# A minibinder against the sporulation regulator PAI 1

The starting design was a 66-residue minibinder that sat with its first strand and second helix against the target, protease synthase and sporulation negative regulatory protein PAI 1 from Bacillota.

Target: MNGSSFLVHEMDYTGGTVTEDIQLRNYKASDYPEYKKLYEDSFSEMRDSLGLPRECCKSYDELASLSDSIFILEENSCILGSVAIYGNEIDDLLVAEGYRNNGYGRRLLRYAVEYLQKRNAERIFLHAADVNEKAVAMYLRNGFVITYSEKMR

Starting design: GPTLEEMKKGSYRHKRKEKISPDTFLYSFMAPDGSVVEYEVPADSEEEDEYDDFVIMLAFGRSYDN

Predicted structure:
């Protein structure tokens, strides 16, 4: 790969009880074209900087099989964002380009934390690249702490 | 255990990358069934680059704050 390195942080939730009132629905297979675009747009800058292909979303069948773990924020039949919850891990927190900087990322994160707290999760955690400074800052402001770090080339 | 190419086709998740000796990394991934698979990979090798690319593919959606 190129000469740039970065850290992957593992971050654990250590804050208090969360209440978040946004309404999410689970993923459905017909979301695939819109979700794939959202997913790949969300990774495009990082992947370009690393020289990786932009096409990186899971297949139609794989996403369909994960439907119960993927939560969609929808308004007026458009996907505004999403968050995935795999076991006790929060993943794939995405906000559509036209809706960023409106608080949806924080609300999606808080929804996932509350979801896991209500299910008595023993651990609530995620991974974040250090180069995604805005995401790491948001996680730190919302009760997450860095518990482990890995160096990627 | 599965090969890297086989894992690319499944629903694996990243767990950790650890340096276990001066010349070796241990990569851990969560299989779809919840079990952990582990791979010892030479440091500073093409194989390390390939596994790092896989970790990046698995682990990073950009989170967008508001």
């Amino acid at each position: 790969m190129n000469g740039s390195s970065f850290l992957v942080h593992e971050m654990d939730y250590t804050g208090g009880t969360v209440t978040e009132d946004i309404q999410l629905r689970n993923y459905k297979a017909s979301d695939y074209p819109e979700y794939k675009k959202l997913y790949e747009d969300s990774f495009s800058e990082m992947r370009d900087s690393l020289g990786l292909p932009r096409e990186c979303c899971k297949s139609y069948d794989e996403l369909a099989s994960l439907s119960d773990s993927i939560f969609i924020l929808e308004e007026n039949s458009c996907i505004l964002g999403s968050v995935a919850i795999y076991g006790n891990e929060i993943d794939d927190l995405l906000v559509a380009e036209g809706y960023r900087n409106n608080g949806y990322g924080r609300r999606l994160l808080r929804y996932a934390v509350e979801y896991l707290q209500k299910r008595n999760a023993e651990r609530i955690f995620l991974h974040a690249a250090d180069v995604n400074e805005k995401a790491v800052a948001m996680y730190l402001r919302n009760g997450f702490v860095i518990t482990y770090s890995e160096k990627m080339r | 255990g599965p090969t890297l190419e086989e894992m690319k086709k499944g629903s694996y998740r990243h767990k950790r990358k650890e340096k276990i000796s001066p010349d070796t990394f241990l990569y851990s991934f969560m299989a779809p069934d919840g079990s952990v698979v582990e791979y010892e990979v030479p440091a500073d090798s093409e194989e390390e680059d390939e596994y790092d690319d896989f970790v990046i593919m698995l682990a990073f959606g950009r989170s967008y704050d508001n």

Nothing was measured in a lab: the structures were predicted, and each effect was judged by the model's score for the interface.

The binder's first strand made backbone hydrogen bonds to target His127 and Glu150, while its Arg13 and Arg16 formed salt bridges with target Glu89 and Glu10. From the second helix, binder Phe60 reached a hydrophobic patch including target Val8, Phe43 and Met46. Each mutant was compared with the reference, meaning the best design up to that point.

## The first strand and second helix

We begin on the strand with H14Y, which was far superior to the start by the score. Histidine had rested against target His127 and Glu150, hydrogen bonding to the latter. Tyrosine kept His127 and traded Glu150 for Met152, while binder Phe25 settled against Glu150. The salt bridge to target Arg153 passed from binder Asp49 to Asp53. The larger ring probably suited the nonpolar methionine, and this mutant became the reference.

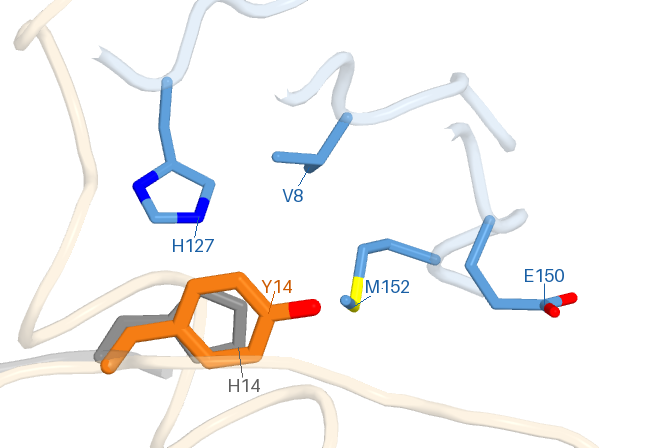
H14Y near target Val8, His127, Glu150 and Met152, with the old side chain gray, the new one orange and target residues blue. Dashes in these pictures mark polar contacts in a single prediction; the description keeps to bonds found in a majority of the models.

On the helix, A59L was superior by the score. Alanine had made no lasting contact, whereas leucine reached target Val8 and His127, plausibly filling space that a methyl group could not. The pose shifted, and the backbones of binder Phe60 and Gly61 gained hydrogen bonds to target Arg47. The reference now carried H14Y/A59L.

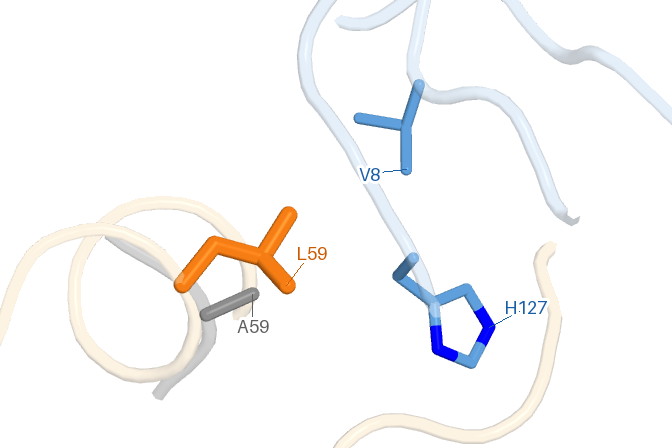
A59L beside target Val8 and His127.

Y14L/R16F/F60V/R62H scored as far inferior. The model could not place this mutant reliably, so we have only the old contacts to go on. Two of the binder's packing rings had been removed, along with its salt bridge to target Glu10, but no single substitution could be blamed.

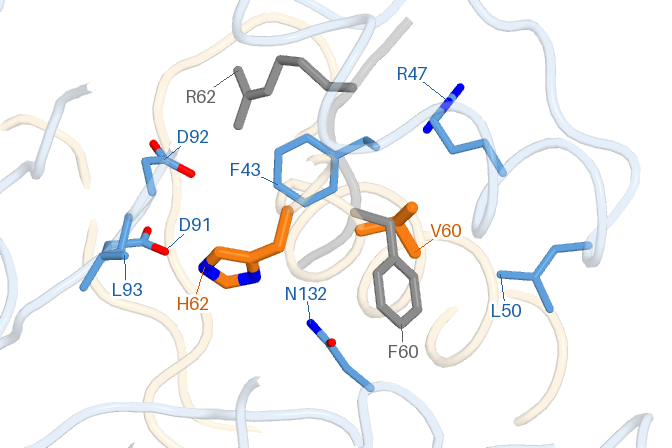
R62H and F60V laid onto the reference pose, with target residues including Phe43, Arg47 and Leu50.

## Along the strands and the preceding loop

E18Y was inferior by the score. Glutamate had only grazed target Tyr148, and tyrosine merely brushed Tyr148 and Glu150. Binder Phe60 lost its packing against target Leu50, but the local contacts offered little explanation.

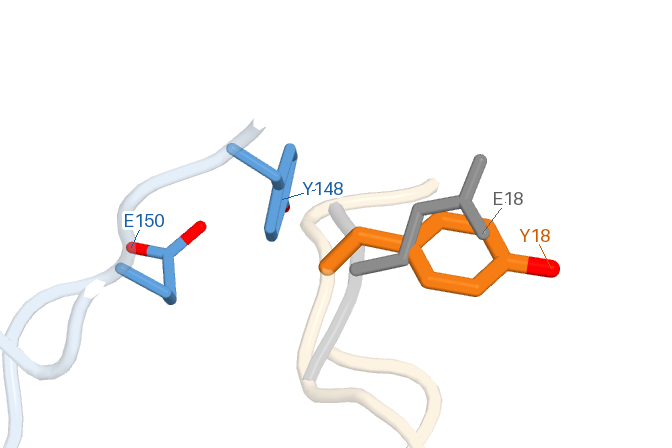
E18Y near target Tyr148 and Glu150.

The score also rated the charge reversal K15D inferior. The backbone hydrogen bond to target His127 survived, but binder Ser11 lost its bond to target Glu62, and binder Phe60 left target Leu50. An added negative charge may have been unwelcome on a strand lying near several target glutamates.

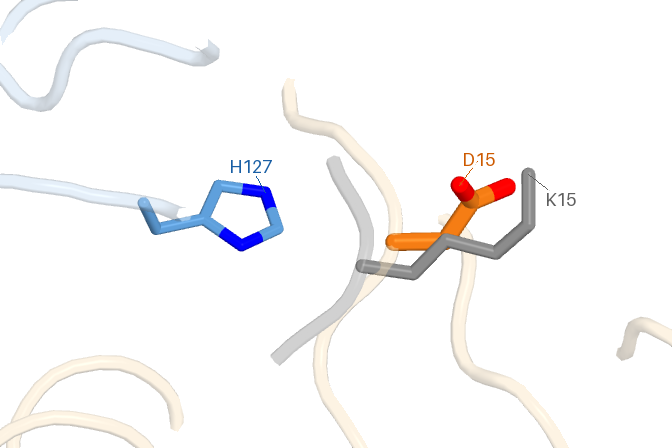
K15D beside target His127.

Two residues along, K17L proved far inferior by the score. Leucine preserved the backbone bond to target Tyr148 and the packing against Glu150 and Met152, but lost lysine's hydrogen bond to the backbone of target Lys151. Binder Tyr14 also traded target Met152 for Val8. Leucine could apparently stand in for lysine's hydrocarbon stem, but not for its polar tip.

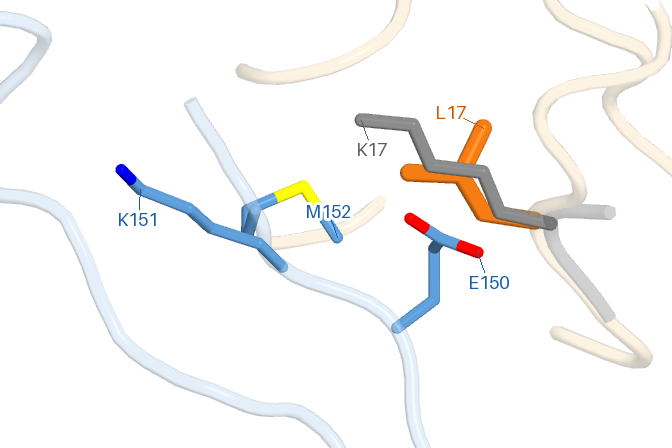
K17L with target Glu150, Lys151 and Met152.

In the loop before the strand, G10N scored about level with the reference and was not kept. Glycine had skimmed target Glu62, and asparagine found no steady partner. The pose shifted and binder Phe60 lost contact with target Arg47 and Leu50, at no evident cost.

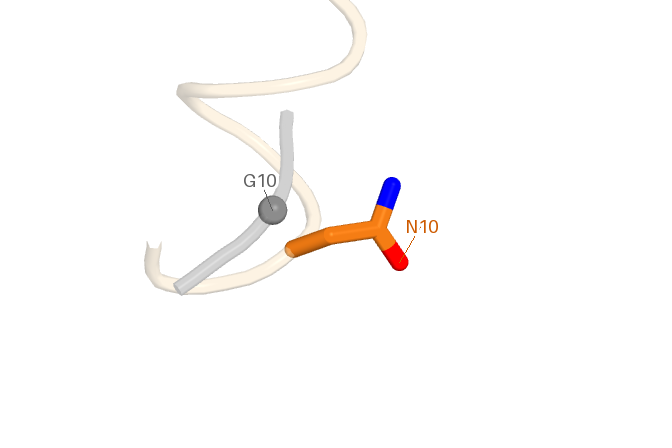
G10N, with no target residue near enough to draw.

On the second strand, F25K was inferior by the score. Phenylalanine had lain against target Glu150, which lysine hardly reached. The pose moved, and binder Gly61 lost its bond to target Arg47. Opposite charges produced no salt bridge here, suggesting that the ring's broad surface was more useful.

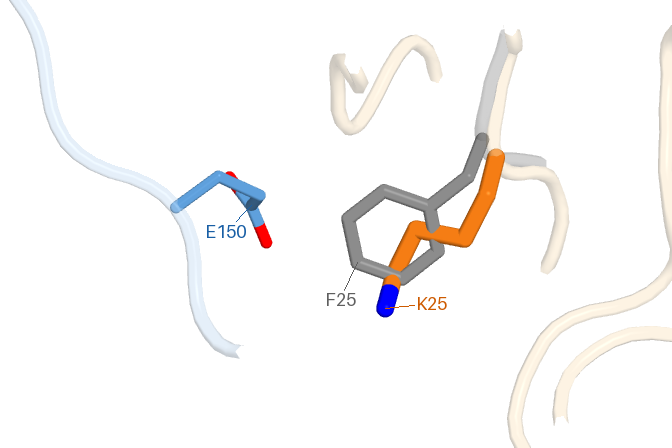
F25K beside target Glu150.

## The second helix, the tail and the first strand

V55L came out far inferior by the score. Both valine and leucine packed against target Met152, although the pose shifted and binder Tyr14 gained target Val8. The longer side chain may have displaced the helix, but the contacts did not explain so large a drop.

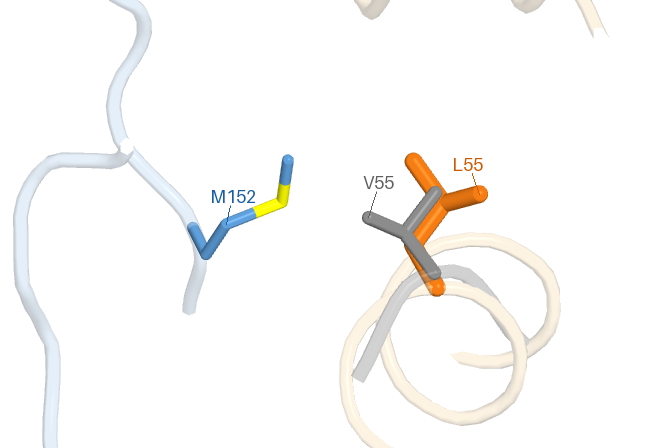
V55L beside target Met152.

Next came Y14L/E18R/D49F/Y64K, which the score ranked far inferior. No dependable pose emerged. Of the binder residues replaced, only Tyr14 had been well engaged, with target His127 and Met152. Y14L had also appeared in the earlier mutant that could not be placed, making it a suspect, though it was never tested alone.

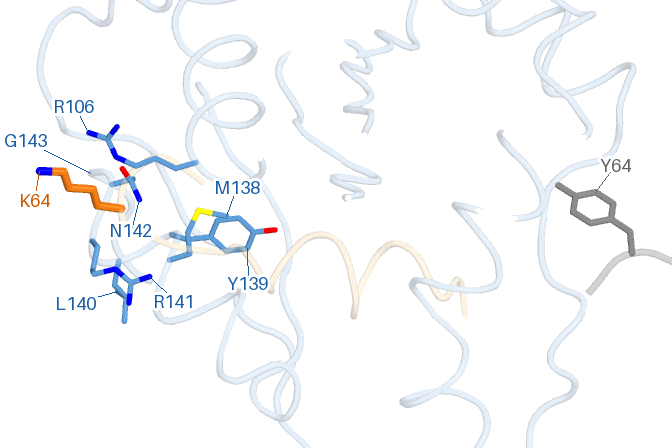
Y64K laid onto the reference pose, with target Arg106 and Met138 through Gly143.

R16L/S63K/Y64Q/N66Q was likewise far inferior by the score. Binder Leu16 still leaned on target Tyr148 but could not form arginine's salt bridge to Glu10. The backbone bonds from binder Lys15 to target His127 and from binder Gly61 to target Arg47 also disappeared. The three tail positions made at most glancing contacts before or after, so R16L seemed the likeliest cause.

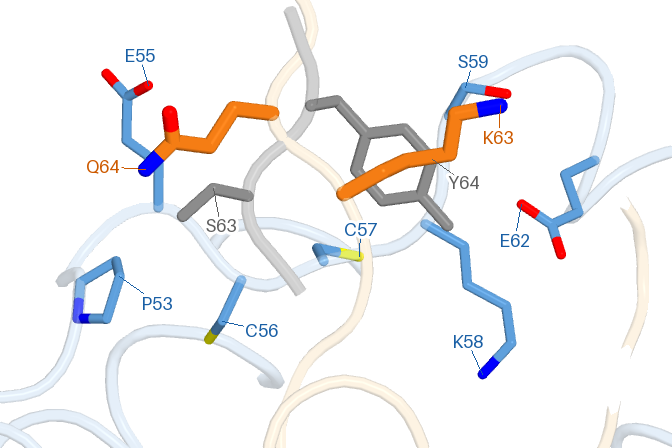
S63K and Y64Q near target residues including Pro53, Glu55, Cys56 and Cys57.

By the score, E18R/D53E/G61S/S63F was inferior. In a shifted pose, binder Ser61 met target Tyr39 and Phe43, binder Phe63 reached target Met46 and Ala129, and binder Arg18 stayed peripheral. The salt bridge from binder Asp53 to target Arg153 gave way to bridges from binder Asp44 and Glu48. Both backbone bonds to target Arg47 were lost, which may have outweighed the new packing.

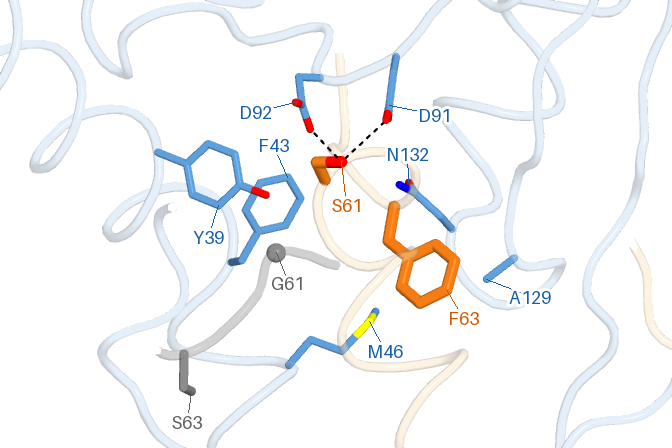
S63F and G61S, with the old binder laid onto the new pose, near target Tyr39, Phe43, Met46, Ala129 and Asn132.

## The tail and the strands

At the end of the chain, N66G left the score essentially unchanged and was not carried forward. Asparagine had only brushed target Ser59, and glycine made no steady contact, so there was presumably little to lose.

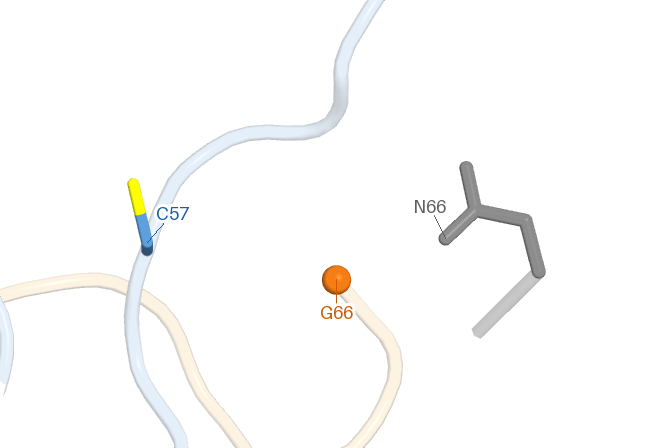
N66G near target Cys57, with the old binder laid onto the new pose.

G61S on its own was inferior by the score. Serine made only faint contact with target Phe43, Asp91 and Asp92. As in the combination containing it, the pose shifted and binder positions 60 and 61 lost their bonds to target Arg47. Glycine's backbone freedom may have allowed the turn that presented those bonds.

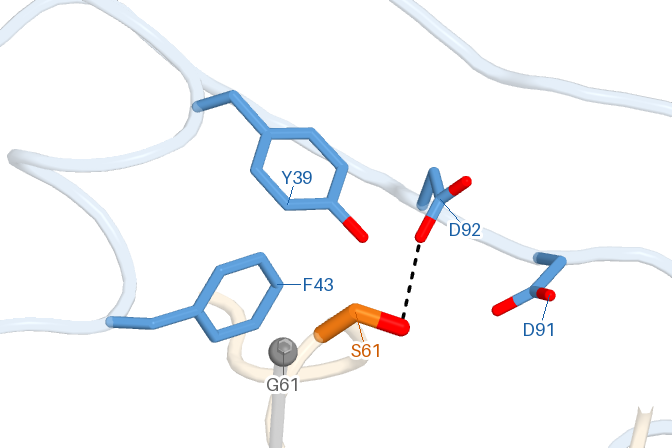
G61S, with the old binder laid onto the new pose, near target Tyr39, Phe43, Asp91 and Asp92.

M30F/D49E/R62N/S63F was superior by the score. Binder Phe30 packed against target Phe125, where methionine had made no steady contact. Binder Asn62 kept the backbone bond to target Cys56 while removing a positive charge near target Lys58. Binder Glu49 stayed unengaged, and Phe63 made only light contact. Aromatic packing and reduced repulsion were both plausible contributors, though neither was isolated. All four substitutions entered the reference.

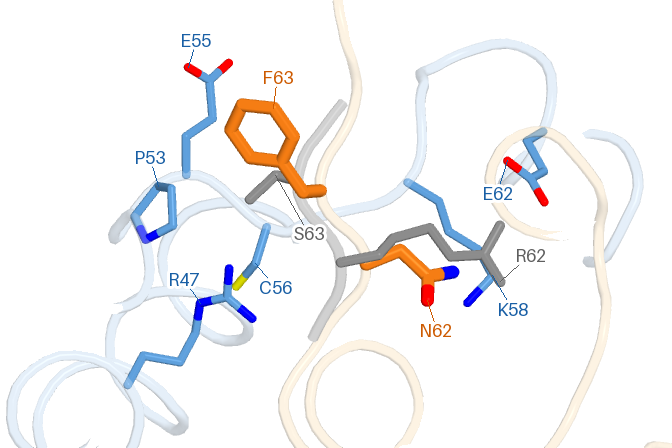
R62N and S63F near target residues including Arg47, Glu55, Cys56 and Lys58.

Against that reference, R16E was far inferior by the score. Arginine had paired with target Glu10 and rested on Tyr148; glutamate did neither and was probably repelled by Glu10. Binder Lys15 lost its bond to target His127, and binder Phe30 parted from target Phe125. This agreed with the large drops for the combinations containing R16F and R16L.

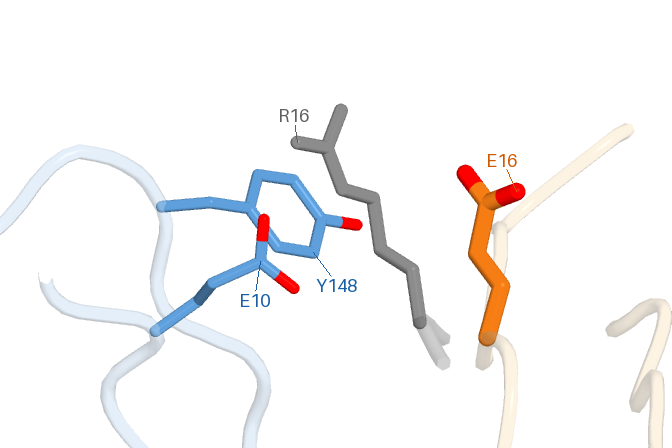
R16E with target Glu10 and Tyr148.

## The whole interface

The best design carried H14Y/M30F/D49E/A59L/R62N/S63F. It was far superior to the start by the score, and its interface was confidently predicted.

Final design: GPTLEEMKKGSYRYKRKEKISPDTFLYSFFAPDGSVVEYEVPADSEEEEEYDDFVIMLLFGNFYDN

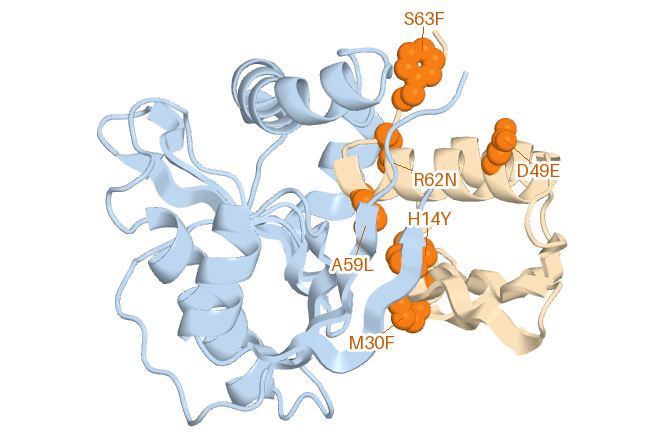
The final complex, with the target pale blue, the binder pale orange and side chains that differ from the start as orange spheres.

So what did this target want? On the binder's first strand, the predictions favored tyrosine at 14 against target His127 and Met152, arginine at 16 opposite target Glu10, and lysine at 17 bonding to the target backbone. On the second strand, they favored a ring at 25 and possibly another at 30.

On the binder's helix, they favored compact valine at 55 and leucine at 59, with Phe60, never varied alone, occupying the hydrophobic patch. Just beyond it, they preferred glycine at 61 for bonding to target Arg47, and perhaps a neutral residue at 62 near target Lys58.

The predictions argued against acidic residues at binder positions 15 and 16, leucine at 17, tyrosine at 18, lysine at 25, and added bulk at 55 or 61.